# A nanobody interface on a bacterial VOC domain protein

The nanobody covered a patch of a bacterial VOC domain-containing protein made up of two helical stretches, the edge of a strand and the loops beside them. This surface mixed charged side chains with exposed backbone and a few nonpolar residues. Every structure here was predicted, and every outcome was computed from those predictions rather than measured.

Target sequence: MQIRHVIIKVDDQDKALAFYTSVLGFRKSQDRPGRVRWLTVASPRGPKGVELVLESNAHAPARASQKALYDAVFPAAILSTKDIAAEYQRLKGLGVKFRGKPKKMGSSTFVFFDDTCGNYIVLLQSEP

Starting nanobody: EVQLVESGGGLVQAGGSLRLSCVASGIDLDDDTNAWYRQPPGNERDWVATIHPDIRTYADSVKGRFTVSRDNAKNTLYLQMNSLEPEDTATYYCWDHNDSIWGQGTLVTVSS

Numbering runs sequentially along each chain, with no antibody scheme. In the starting model, CDR1 lay against target R27, P44 and R45, while CDR2 met the stretch from target T21 to F26 and reached R90 and L94. CDR3 ran between target R45 and the region around target K82 and E87. Framework residues, including binder Y37, W47 and W102, covered the helix carrying target A86 to L94.

A script chose the mutations. Each mutant was built on, and compared with, the working design, meaning the best one up to that point.

## CDR1 and CDR2 at the target's loop and helices

I27R ranked lower than the starting design. Binder I27 in CDR1 had rested against target R45, and the mutant could not be placed on the target with confidence. Repulsion between the two arginines is a plausible cause, although losing the isoleucine's packing could also have mattered.

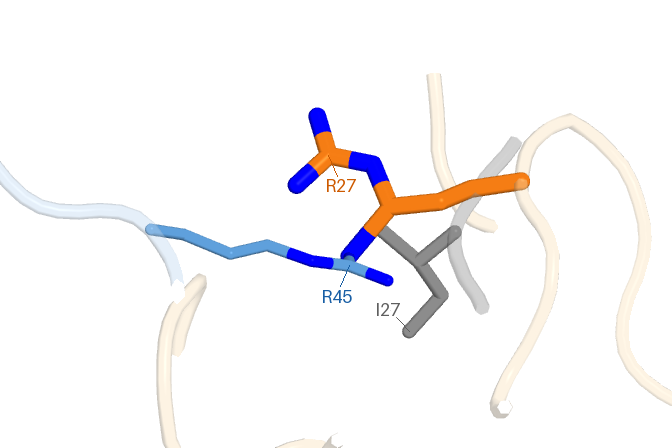
Binder I27R beside target R45, with the old side chain in gray, the new one in orange and the target in blue. Only one of the repeated predictions is pictured each time, with dashes for its possible hydrogen bonds; a bond that most other predictions lack is treated as absent in the text.

D54A was predicted to be deleterious. Binder D54 in CDR2 had only grazed target T21 and S22, yet with alanine there was no reliable model of the complex. Such light contacts do not explain the loss.

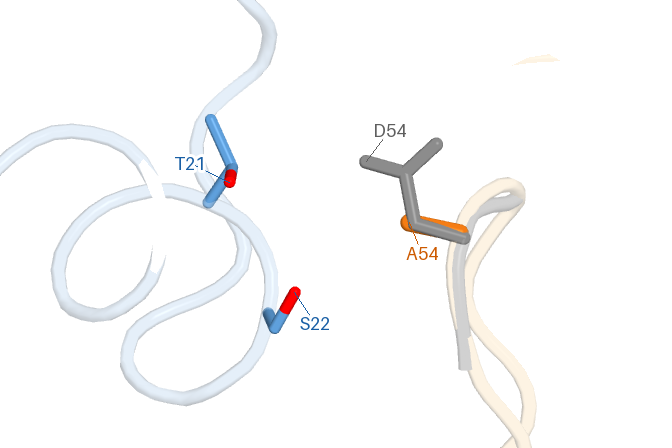
Binder D54A, shown with target T21 and S22.

With T57N, the ranking stayed about the same. Both threonine and asparagine lay against target L94, so this CDR2 contact apparently accepted either small polar side chain. Elsewhere, the binder's own framework R45 lost its backbone hydrogen bond to target Q89, at no evident cost. The starting sequence remained the working design.

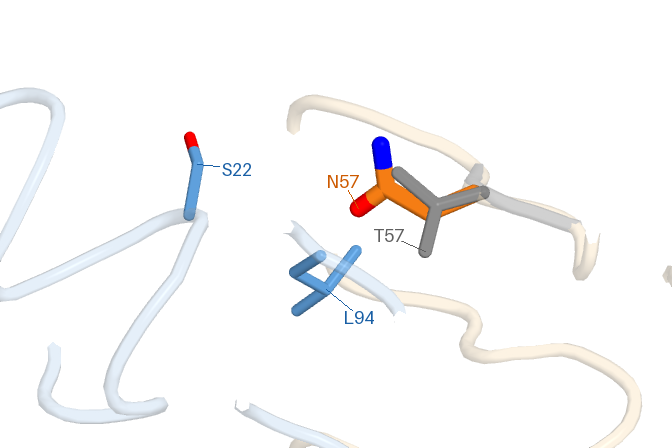
Binder T57N, with target S22 and L94 drawn.

## Around target R27, R45 and K82

D99N made the nanobody far less likely to bind, by the model. Binder D99 in CDR3 had formed a salt bridge with target R45, and the mutant had no dependable docked position. Asparagine is nearly the same size and shape as aspartate but is uncharged, which points to the negative charge as the feature that mattered.

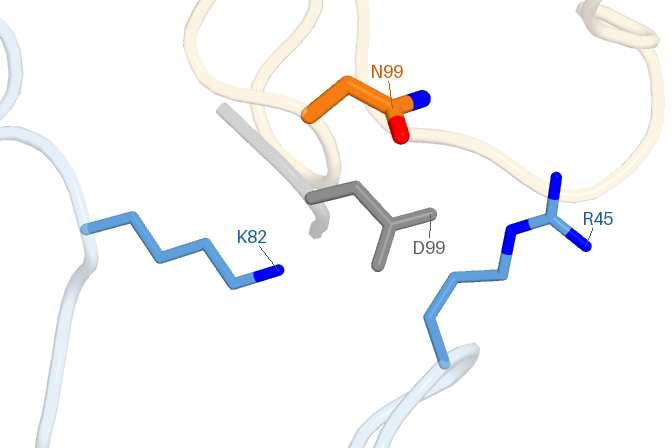
Binder D99N alongside target R45 and K82.

D31I was predicted to be neutral and was not kept. Binder D31 had lain against target R27, making both a salt bridge and a backbone hydrogen bond, whereas isoleucine merely brushed target P44 and R45. Set beside D99N, this suggests that salt bridges in one interface can differ greatly in value.

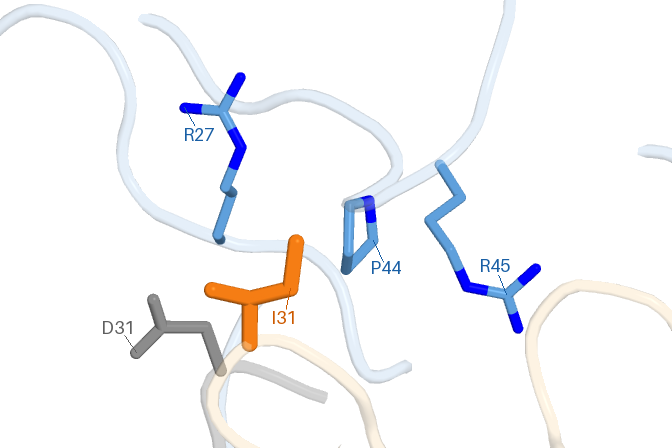
Binder D31I, shown with target R27, P44 and R45.

The modelled interface deteriorated sharply with S100Y. Binder S100 had sat against target K82, and the tyrosine mutant yielded no trustworthy complex. There may have been too little room for an aromatic ring where CDR3 met this target loop, although no confident structure was available to show a clash.

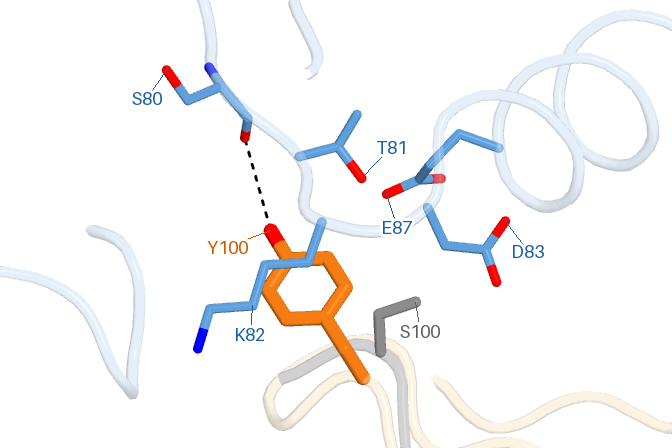
Binder S100Y among target S80, T81, K82, D83 and E87.

## The CDR2 edge by target T21 and S22

D54E ranked level with the working design, which stayed unchanged. Glutamate skimmed target T21 and S22 just as aspartate had. Since alanine hurt here and a longer acid did not, the position may favor a charged or polar side chain, perhaps for the sake of the binder's own loop.

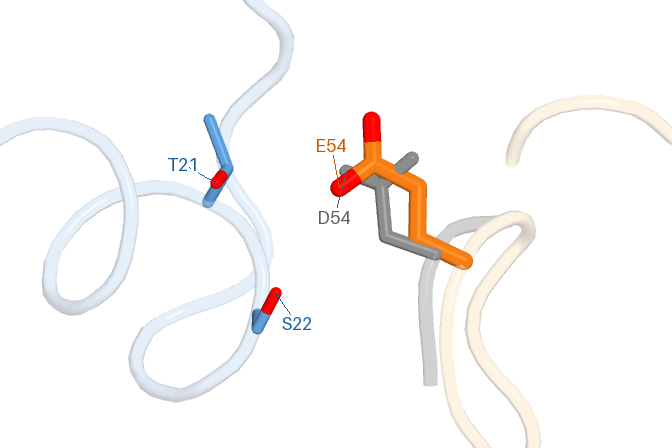
Binder D54E next to target T21 and S22.

## Between target R45 and R90

N98D ranked higher and became the working design. Binder N98 had touched target R45 and hydrogen-bonded to its backbone. Aspartate gave up that bond and lay against both target P44 and R45. Nearby, binder H97 gained packing against target E87, and binder S100 gained a hydrogen bond to target D83. An extra negative charge beside the target arginine probably helped, and CDR3 may also have settled more favorably as a whole.

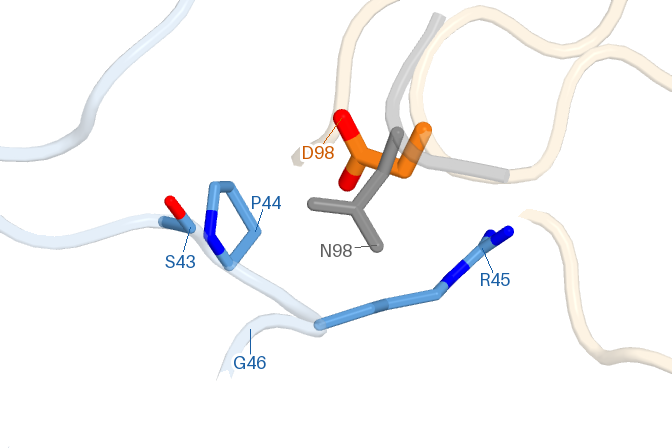
Binder N98D, with target S43, P44, R45 and G46 drawn.

H97E, made on the N98D background, was expected to hurt badly. Binder H97 had been in contact with target E87 and hydrogen-bonded to both E87 and R90. With glutamate, the prediction found no convincing arrangement of the two proteins. An acid might suit the arginine, but it would also face the target's glutamate, and that repulsion is a likely explanation.

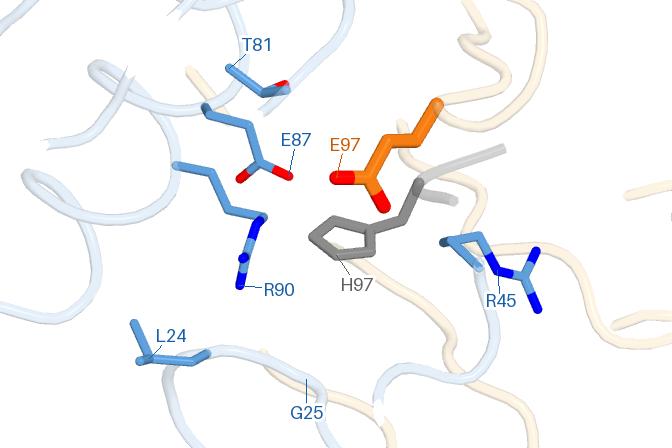
Binder H97E among target L24, G25, R45, T81, E87 and R90.

T33L improved the modelled interface and was carried forward with N98D. Binder T33 in CDR1 had scarcely reached target G25, while leucine rested against target R90. The stem of an arginine offers nonpolar surface, which the longer leucine was presumably able to use. Binder D31 also gained a backbone hydrogen bond to target R27, and binder D32 a salt bridge to the same residue. The improvement came despite lost packing between binder H52 and target T21, and between binder H97 and target E87.

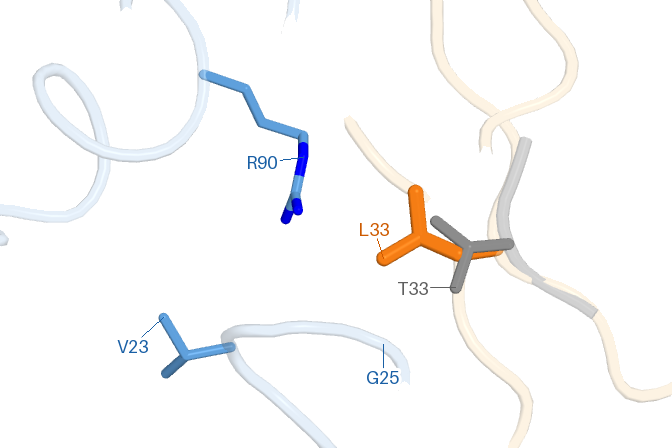
Binder T33L, shown with target V23, G25 and R90.

## The target loop at K82 and D83

S100D ranked far below the working design. Binder S100 had contacted target K82 and hydrogen-bonded to target D83. Aspartate kept the lysine contact but lost the hydrogen bond and brought a negative charge close to D83. Repulsion from that acid seems to have outweighed any attraction to the lysine, so both neighbors needed to be taken into account.

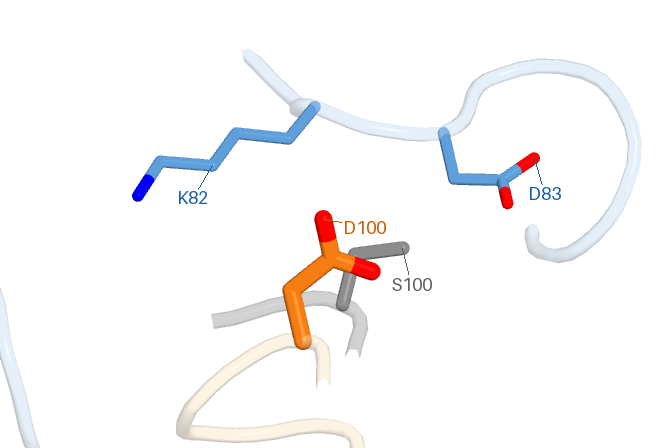
Binder S100D beside target K82 and D83.

S100N left the predicted interface about as good as before and was not adopted. Asparagine stayed against target K82 without the hydrogen bond to D83, and binder H52 picked up contact with target G25. The hydrogen bond therefore looked dispensable. The large losses at this position were more plausibly due to tyrosine's bulk and aspartate's charge.

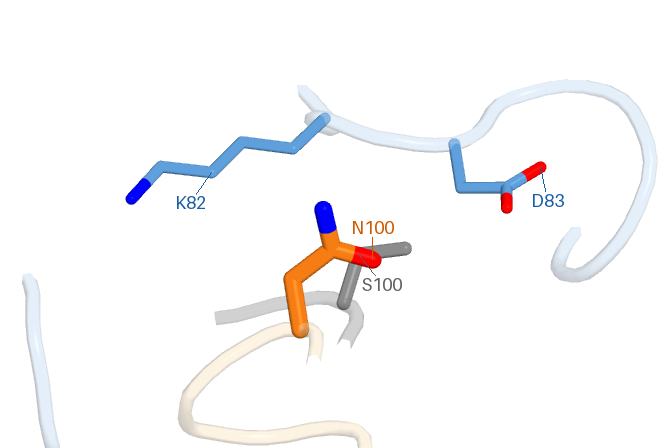
Binder S100N, with target K82 and D83 drawn.

## Along the target segment from T21 to R27

D32L was expected to make little difference, and the aspartate was retained. Binder D32 had formed salt bridges with target R27 and R45, which leucine exchanged for contact with target P44. Nonpolar packing on the proline may have compensated, or the binder's remaining acids may have been enough for the two arginines.

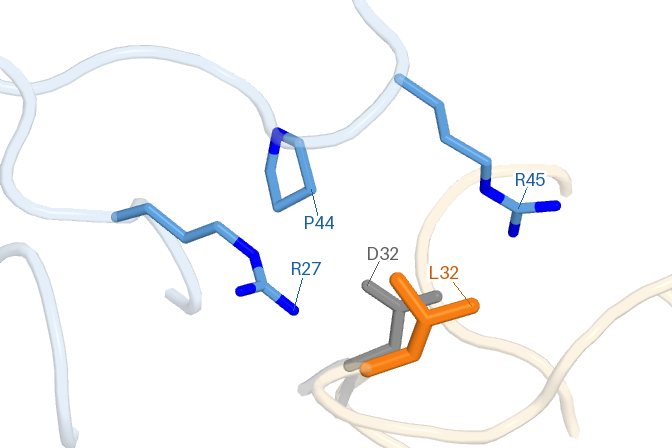
Binder D32L alongside target R27, P44 and R45.

H52R was predicted to be beneficial, and it joined T33L and N98D in the working design. Binder H52 had hydrogen-bonded to the backbone of target T21 and F26 in the starting model, but by this stage it made only glancing contact with T21, G25 and F26. Arginine restored the bonds to the backbone of both residues. Its long reach and hydrogen-bond donors suit exposed backbone carbonyls, which probably accounts for the gain.

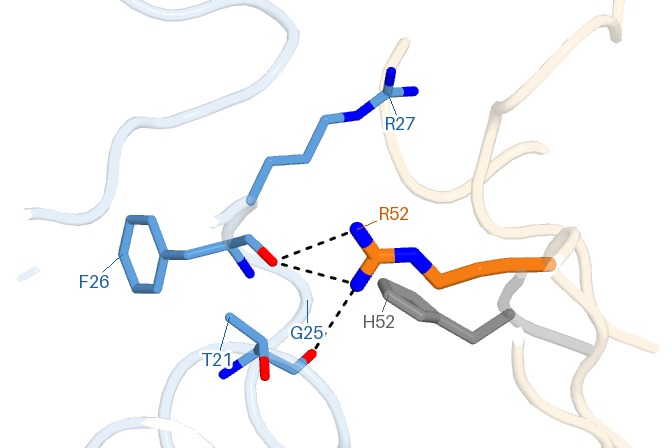
Binder H52R among target T21, G25, F26 and R27.

By the model, the H97R mutant was about as likely to bind as the working design, so it was set aside. Binder H97 had hydrogen-bonded to target E87. Arginine made a salt bridge there, lay against target G25 and E87, and bonded to the backbone of target L24 and G25, while binder R52 also gained contact with G25. However, the new positive charge sat near target R90, and binder D99 lost its packing against target R45. These gains and costs may have cancelled. With E87 and R90 both close, either charge at this position would meet a like charge, though the acid fared much worse.

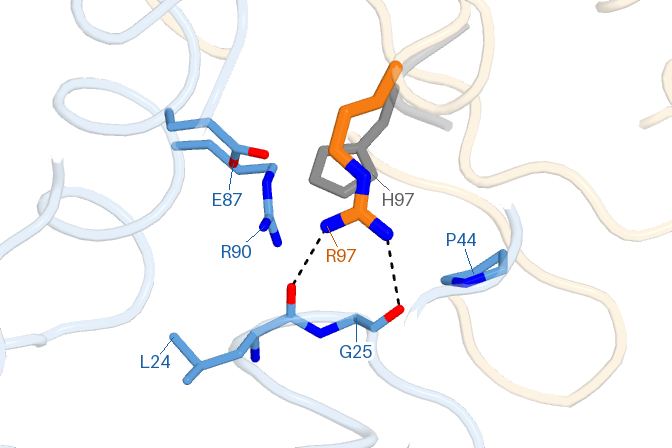
Binder H97R, shown with target L24, G25, P44, E87 and R90.

D31N brought no real change in rank and was not carried forward. Asparagine preserved the backbone hydrogen bond that binder D31 made to target R27, as expected for a bond that does not require a charged side chain. Together with D31I, this suggested a tolerant position.

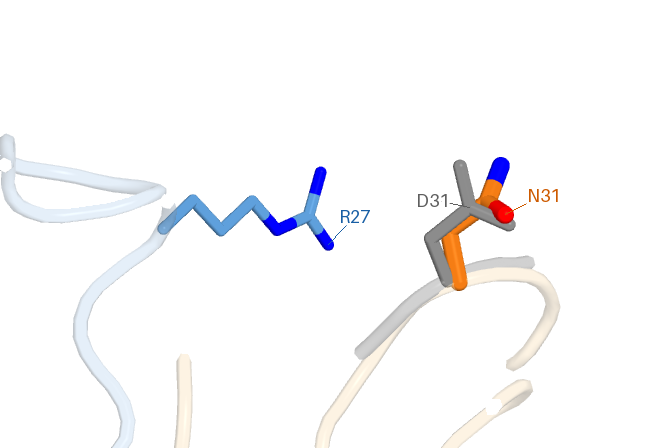
Binder D31N next to target R27.

## The interface as a whole

The best design combined T33L, H52R and N98D. It ranked far higher than the starting nanobody, and its interface was predicted with confidence. In that model, binder D98 also formed a salt bridge with target R27 while still lying against P44 and R45.

Final nanobody: EVQLVESGGGLVQAGGSLRLSCVASGIDLDDDLNAWYRQPPGNERDWVATIRPDIRTYADSVKGRFTVSRDNAKNTLYLQMNSLEPEDTATYYCWDHDDSIWGQGTLVTVSS

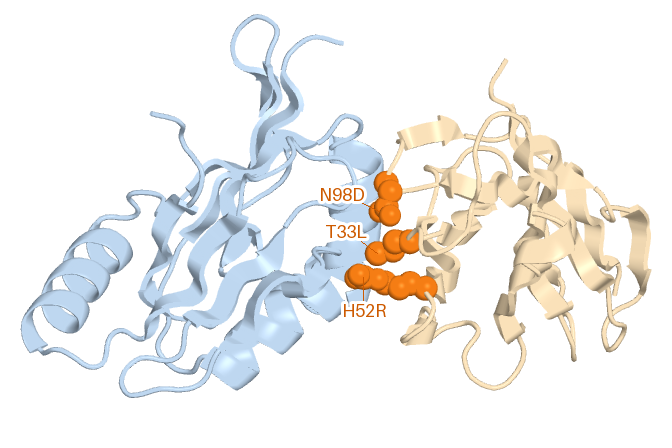
The whole final complex, with the target in pale blue, the binder in pale orange and the side chains changed by T33L, H52R and N98D as orange spheres.

The predictions favored an acidic stretch of CDR3 facing target R45 and R27, with aspartate at binder positions 98 and 99. They also favored a nonpolar leucine at binder 33 against target R90, and a long hydrogen-bond donor, arginine, at binder 52 for the backbone of target T21 and F26. Binder Y37, W47, W95 and W102 supplied aromatic cover for the helix from target A86 to L94, although no mutation tested their contribution.

Elsewhere on the binder, the models accepted a small, uncharged polar residue at 100, histidine or arginine at 97, and either acid at 54. Positions 31, 32 and 57 tolerated the replacements tried. The changes to avoid, according to the predictions, were removing the charge at 99, placing an acid at 97 or 100 near target E87 or D83, and introducing a bulky ring at 100, arginine at 27 or alanine at 54.